The target is a glyoxalase-like domain-containing protein from Rhodobacterales.

Target sequence: MRLDHIAVCCADLAEGVAATEAALGVALGPGGRHARFGTHNRLLGLGDIYLEVIAPEPGAEVAGPRWFGLDHAGAPRLGNWICAVPDLDAALAVAPPGLGRAVPLERGELHWRIAVPEDGGLPDGGAFPTLLEWGAGVTPPAARLPDSGCRLARLEVSHPEAERIAAALPLEDGRIAFRTGPVGLAALIDTPGGQRRLA

Starting minibinder sequence: DRFDFAAFFDALRDRDFDRIRDLLQEFERNYSGDDDAFNLLRWILNAYHQRAGGRDRDRFERALSLLDSFRDRR

Structure prediction before any mutation:
């Protein structure tokens, strides 16, 4: 299991991008669209991982719930973190319940499978990571994105049951810290202008 | 090409510990540099070990010890 990216979730992409750029002091790069879930995004490389700012796409029609809890998105917030696994079916067979089912997705050359709950929500309110499997031969976005000069220094994951979540994850990443408290995510990001916080 | 997790689950379901050992040794031969697959194998074995009782618990402990030895190059 590897940290793949973190996501700022918002109702309006332009607002989310403006808030993220103001917080980090850097411009975001281009993104894409997720036709299956009616969402669009903007991206920032963070070296071995990336940052996504994601929102519902205006006027997009979808058959069911959006993903990442985006049917209920509001003001920009760090709402999700995403980990890659080498085999999503194997991981879901032993993971805690409530991660949902593997859903195939594509965006340009990228193809992957991602676990999405039936209601389009997030497991443990976003404190448990969303799991994905990159398709065979896919180069993940972190390896393709331009160097922004930004790096993740720390991801703090807060939840009333944070110890349960931490114990359930085969994740060896010293940047990730769990804290017992209200549900929330906070990132410390090293930028050319100094260390900055997203939450 | 990746490690065959479907075959590994078949061996776990059948409690075929000779097959489990053989698949772990195949992992070491062909996938020893794949830390993500190693960590997933370890996660799976831990889950089965926690649910196991009696003699199976001891056998899962041995399988975990074998897997962990692939990072201990004595």

Every structure here is modelled, and every verdict on binding is a prediction drawn from those models rather than a measurement.

## Mutant 1

Q: How does p.Asn39Leu, in the binder's third helix, affect recognition of the target?

A: Predicted recognition improves over the starting design. Asn39 only grazes the target's Met1, Pro170 and Glu172, whereas Leu39 rests against Glu172. The binder's Arg42 also gains a salt bridge to that glutamate. Leucine may suit the nonpolar stem of the glutamate side chain while leaving its charged tip free for arginine. This mutant becomes the baseline, the best design so far, on which the next edit is made.

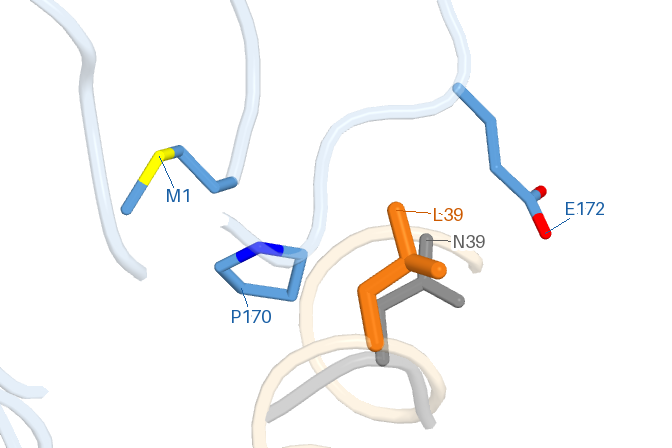
The p.Asn39Leu edit beside target Met1, Pro170 and Glu172, with the old side chain in gray, the new one in orange and target residues in blue. In every panel, a dashed line is a polar contact in that particular model; a bond that most other predictions lack is treated as absent in the text.

## Mutant 2

Q: Should p.Ile44Met, also in the third helix, be considered a downgrade from the baseline?

A: No, it is a predicted upgrade. Ile44 touches the target's Val94, while Met44 reaches both Val94 and Ala90 on the same target helix. A longer, unbranched side chain probably fits this nonpolar surface better. The gain comes even though the binder's Phe9 loses contact with Ala90 and Val94. Met44 joins the baseline.

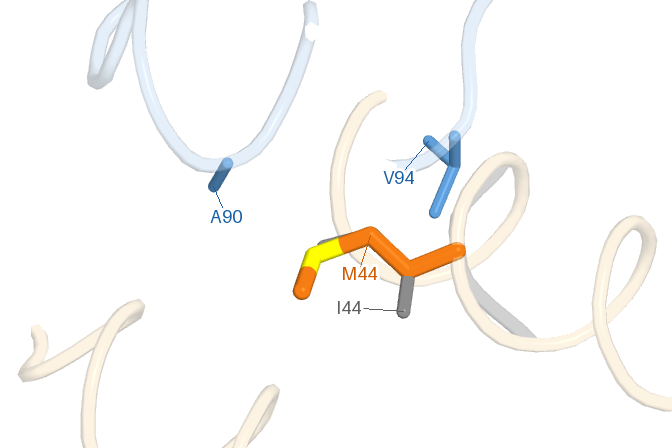
The p.Ile44Met edit with target Ala90 and Val94.

## Mutant 3

Q: Is it true that p.Met44Val, at the same position, would leave binding unaffected?

A: No, predicted binding drops sharply. Val44 keeps the contact with the target's Val94 but gives up Ala90. Isoleucine and valine both branch close to the backbone, both miss Ala90 and both fare worse than methionine, which suggests that reach matters here as well as hydrophobicity. The baseline keeps Met44.

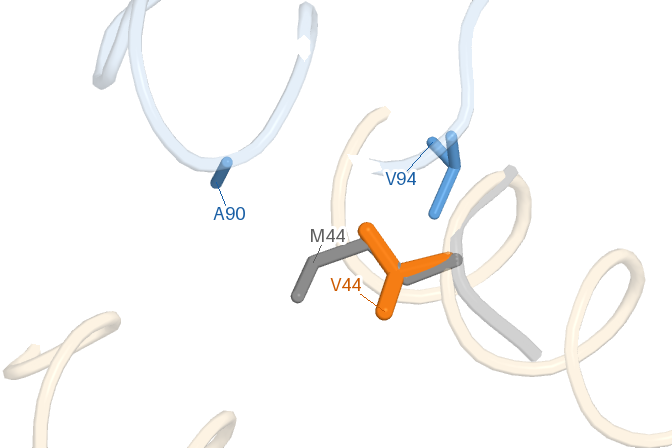
The p.Met44Val edit with target Ala90 and Val94.

## Mutant 4

Q: Is the p.Phe9Met mutant, edited in the first helix, a better binder than the baseline?

A: Yes, it is predicted to be the better binder. In the baseline, Phe9 touches only the target's Ala93, and Met9 trades that contact for Ala90. A flexible chain may settle beside the binder's Met44 more easily than a rigid ring does. The baseline now carries Met9 along with Leu39 and Met44.

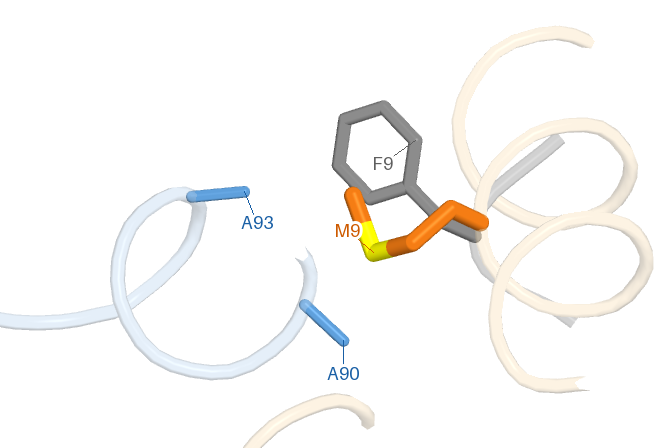
The p.Phe9Met edit with target Ala90 and Ala93.

## Mutant 5

Q: Does p.Ser65Asp, in the fourth helix, leave binding intact?

A: Yes, predicted binding is essentially untouched. Neither serine nor aspartate makes a lasting contact with the target, so the added negative charge appears to have nothing there to pair with or repel. The baseline retains Ser65.

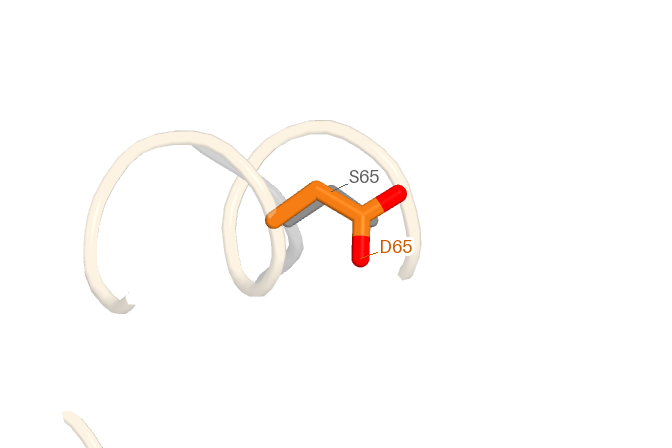
The p.Ser65Asp edit, with no target residue near enough to be drawn.

## Mutant 6

Q: What does p.Arg15Lys, in a binder loop, do to recognition of the target?

A: Recognition looks essentially the same in the model. The edit preserves the positive charge, and neither side chain engages the target in any stable way, so little seems to be at stake. Arg15 stays.

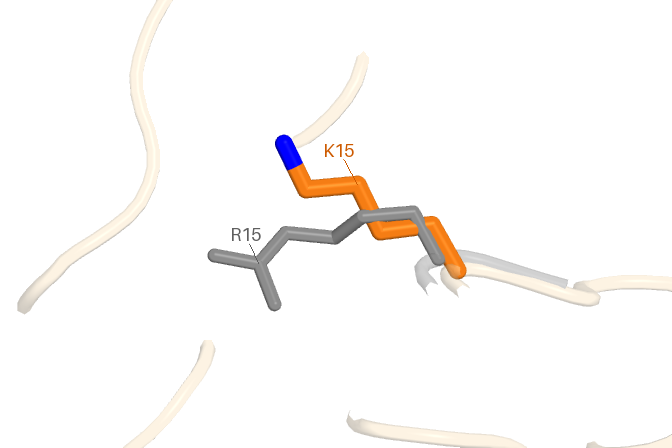
The p.Arg15Lys edit, with no target residue close enough to show.

## Mutant 7

Q: Does p.Arg42Ala, in the third helix, count as a downgrade from the baseline?

A: Yes, it is a large predicted downgrade. Arg42 forms a salt bridge with Glu172 in a target loop, whereas the short, uncharged Ala42 holds no contact with the target. The size of the loss suggests that this charge pair is an important anchor. The baseline keeps Arg42.

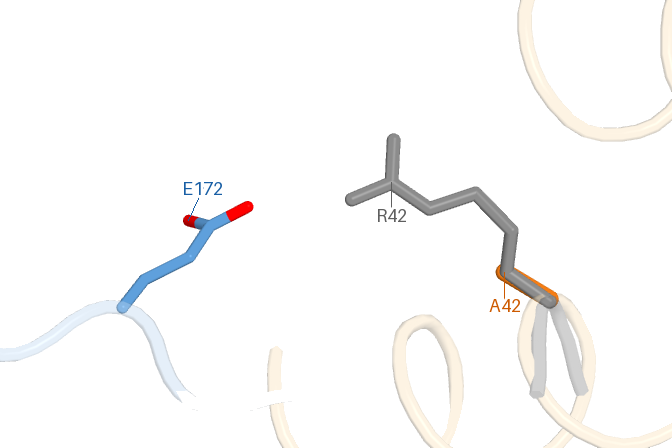
The p.Arg42Ala edit with target Glu172.

## Mutant 8

Q: Would binding be unaffected by p.Leu39Tyr, in the third helix?

A: No, binding is expected to drop. Tyr39 lies against the target's Glu172 as Leu39 does, but the binder's Arg42 and Arg71, the latter in the fourth helix, both lose their salt bridges to it. The bulky ring may crowd the arginines or displace the glutamate. Of asparagine, leucine and tyrosine, only leucine comes with the Arg42 bridge, so position 39 seems to matter partly through its neighbours. Leu39 remains.

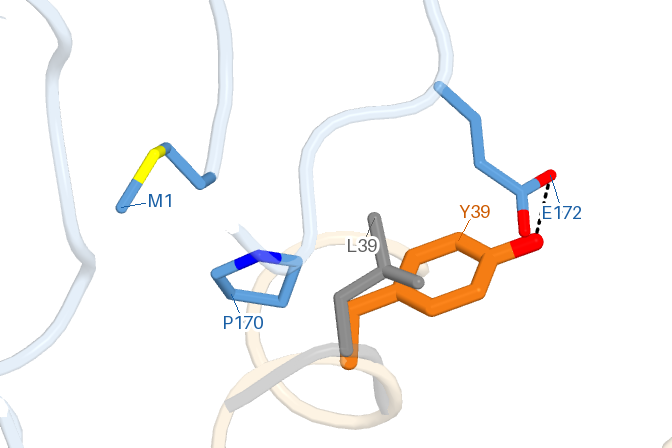
The p.Leu39Tyr edit with target Met1, Pro170 and Glu172.

## Mutant 9

Q: Does p.Phe5Gln, in the first helix, make a better binder than the baseline?

A: No, it makes a far poorer binder by prediction. Phe5 lies across the target's Pro86, Asp87 and Ala90, where a loop leads into the helix. With Gln5, the model cannot place the binder reliably, so no new contacts can be described. A flexible polar amide is probably a poor substitute for a broad, flat ring on this patch. Phe5 is retained.

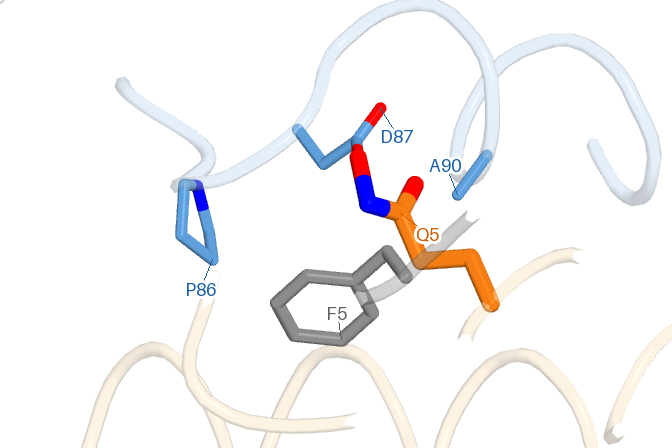
The p.Phe5Gln edit with target Pro86, Asp87 and Ala90.

## Mutant 10

Q: Is binding left intact by p.Leu40Phe, in the third helix?

A: No, predicted binding is severely impaired. Leu40 nestles against the target's Pro86, Asp87, Ala90 and Ala91. Phe40 keeps these and adds Val85, but other binder residues pay for it: Phe5 loses Ala90, Met44 loses Val94, and Arg42 loses its salt bridge to Glu172. The ring is probably too large for the space and pushes the surrounding interface out of position. The baseline keeps Leu40.

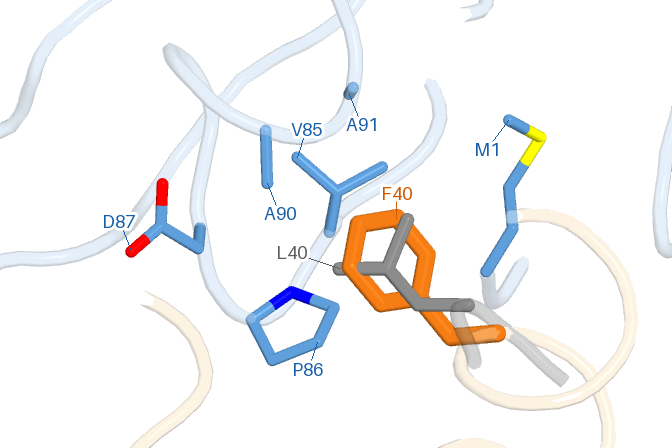
The p.Leu40Phe edit with target Met1, Val85, Pro86, Asp87, Ala90 and Ala91.

## Mutant 11

Q: How does recognition of the target respond to p.Ala47Leu, farther along the third helix?

A: Predicted recognition suffers badly. Both Ala47 and Leu47 touch the target's Val94, so the contacts alone do not explain the loss. One possibility is that the two helices approach too closely here to admit a side chain as large as leucine. Ala47 stays.

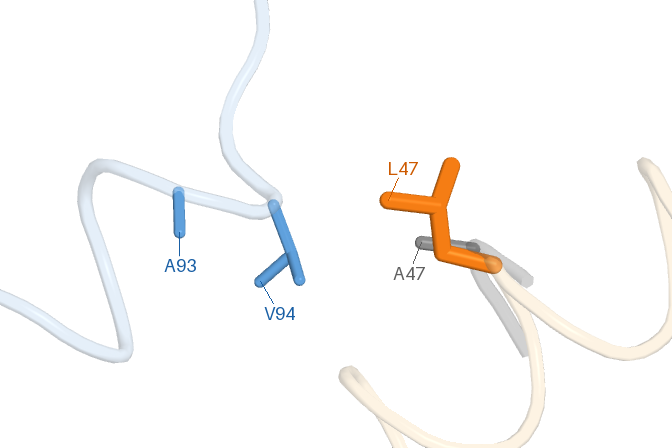
The p.Ala47Leu edit with target Ala93 and Val94.

## Mutant 12

Q: Should p.Asp36Phe, early in the third helix, be seen as a downgrade from the baseline?

A: No, it is predicted to be essentially a lateral move. Asp36 sits against the target's Arg2 and forms a salt bridge with it. Phe36 gives up that bridge, spreads over the target's Met1, Arg2, Ala84, Val85 and Pro86, and gains a backbone-to-backbone hydrogen bond with Met1. Meanwhile the binder's Asp35 ends up near the target's Glu172, which is also negative. The wider packing may be offset by the lost bridge and this repulsion. The baseline retains Asp36.

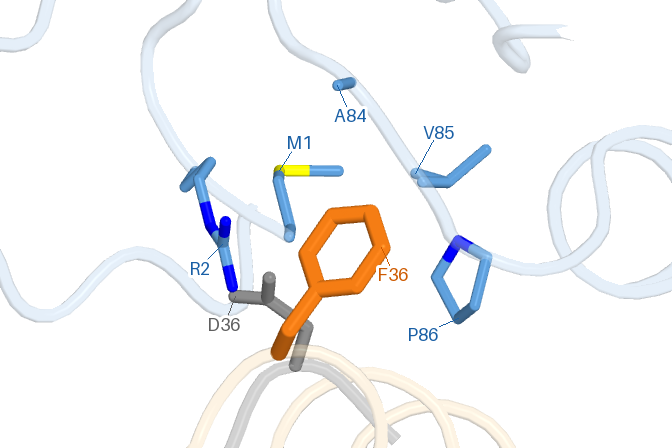
The p.Asp36Phe edit with target Met1, Arg2, Ala84, Val85 and Pro86.

## Mutant 13

Q: Is it true that p.Phe5Leu, in the first helix, would make no difference to binding?

A: No, predicted binding falls steeply. In place of the Phe5 contacts with the target's Pro86, Asp87 and Ala90, the Leu5 mutant yields no trustworthy arrangement of the complex. Since nonpolar leucine fares badly just as polar glutamine does, hydrophobicity alone seems insufficient, and the size or flatness of the ring is the likelier requirement. Phe5 remains.

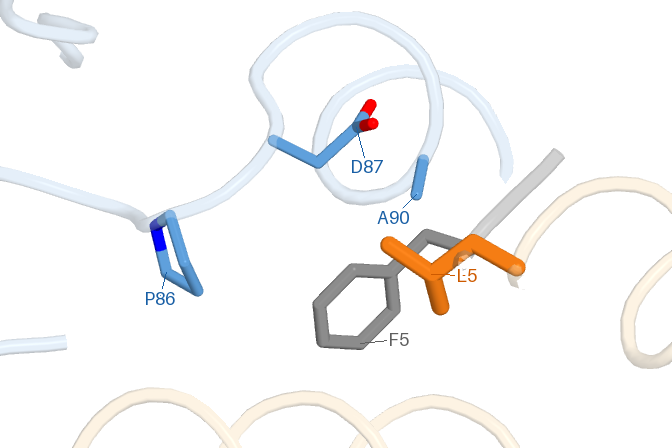
The p.Phe5Leu edit with target Pro86, Asp87 and Ala90.

## Mutant 14

Q: Is the p.Asp36Tyr mutant, edited in the third helix, a better binder than the baseline?

A: No, the two are predicted to be on par. Like phenylalanine, Tyr36 exchanges the salt bridge with the target's Arg2 for packing on Met1, Arg2, Ala84, Val85 and Pro86 and a backbone hydrogen bond with Met1. It also hydrogen-bonds to the backbone of Val85. However, the binder's Asp35 again approaches the target's Glu172, and the binder's Leu40 loses Ala90. Gains and losses appear to cancel once more, and Asp36 stays.

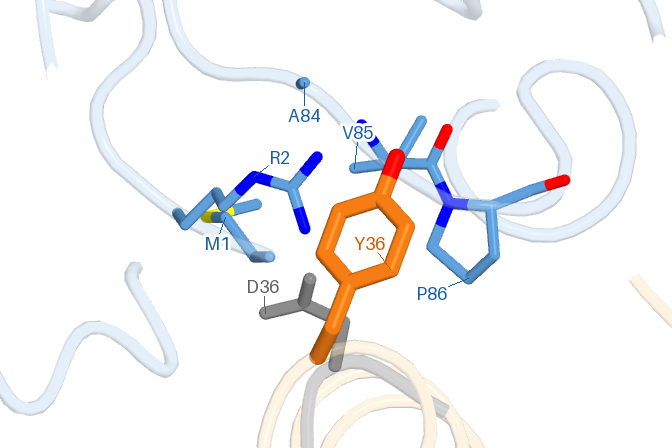
The p.Asp36Tyr edit with target Met1, Arg2, Ala84, Val85 and Pro86.

## Mutant 15

Q: Does p.Arg2His, in the loop at the binder's N-terminus, leave binding intact?

A: Yes, computed binding is essentially unchanged. The binder's Arg2 forms a salt bridge with the target's Glu133 and hydrogen-bonds to the backbones of Pro86 and Trp134, while His2 keeps no stable contact. The contacts do not explain why this costs so little, though polar bonds made from a mobile, water-exposed chain end often contribute less than they appear to. The baseline keeps its Arg2.

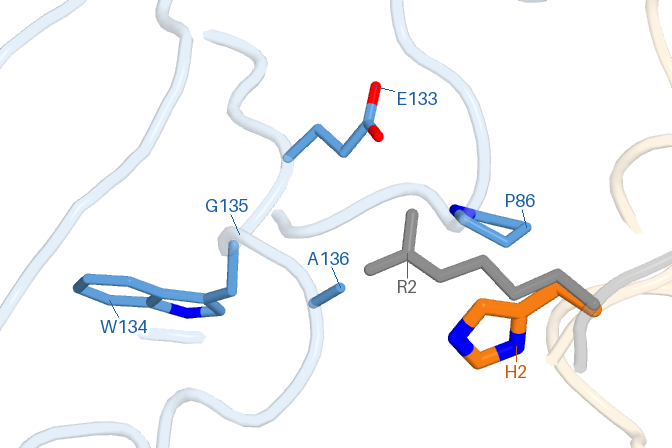
The p.Arg2His edit with target Pro86, Glu133, Trp134, Gly135 and Ala136.

## The final design

The best design overall is mutant 4, which combines p.Asn39Leu, p.Ile44Met and p.Phe9Met. Its interface is modelled with confidence, and it is predicted to bind far better than the starting design.

Final sequence: DRFDFAAFMDALRDRDFDRIRDLLQEFERNYSGDDDAFLLLRWMLNAYHQRAGGRDRDRFERALSLLDSFRDRR

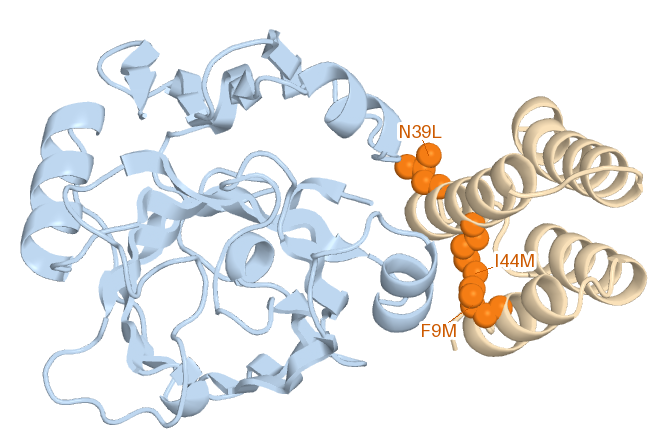
The whole final complex, with the target in pale blue, the binder in pale orange and the side chains that differ from the start as orange spheres.

## What the target wants

The predictions favor closely fitted nonpolar side chains over the target surface from Pro86 to Val94. On the binder, that means an aromatic ring at position 5, flexible methionines at 9 and 44 that reach the target's Ala90, leucine at 40 and a small alanine at 47. The binder's Trp43 touches the target's Met1, Ala91, Val94, Ala95, Leu131 and Pro170 and hydrogen-bonds to the backbone of Ala168. It looks central, although no mutant tests it.

At the target's Glu172, the predictions favor positive charge from the binder's Arg42, with Arg71 also pairing there and a leucine at 39 alongside. Other binder positions are more forgiving: 36 accepts aspartate or an aromatic ring, and the edits tried at 2, 15 and 65 change little.

The changes to avoid, by these predictions, are replacing the ring at 5, shortening the side chain at 44, removing the arginine at 42, and adding bulk beyond leucine at 39 and 40 or beyond alanine at 47. An extra contact at one position is no gain if it costs the neighbouring residues theirs.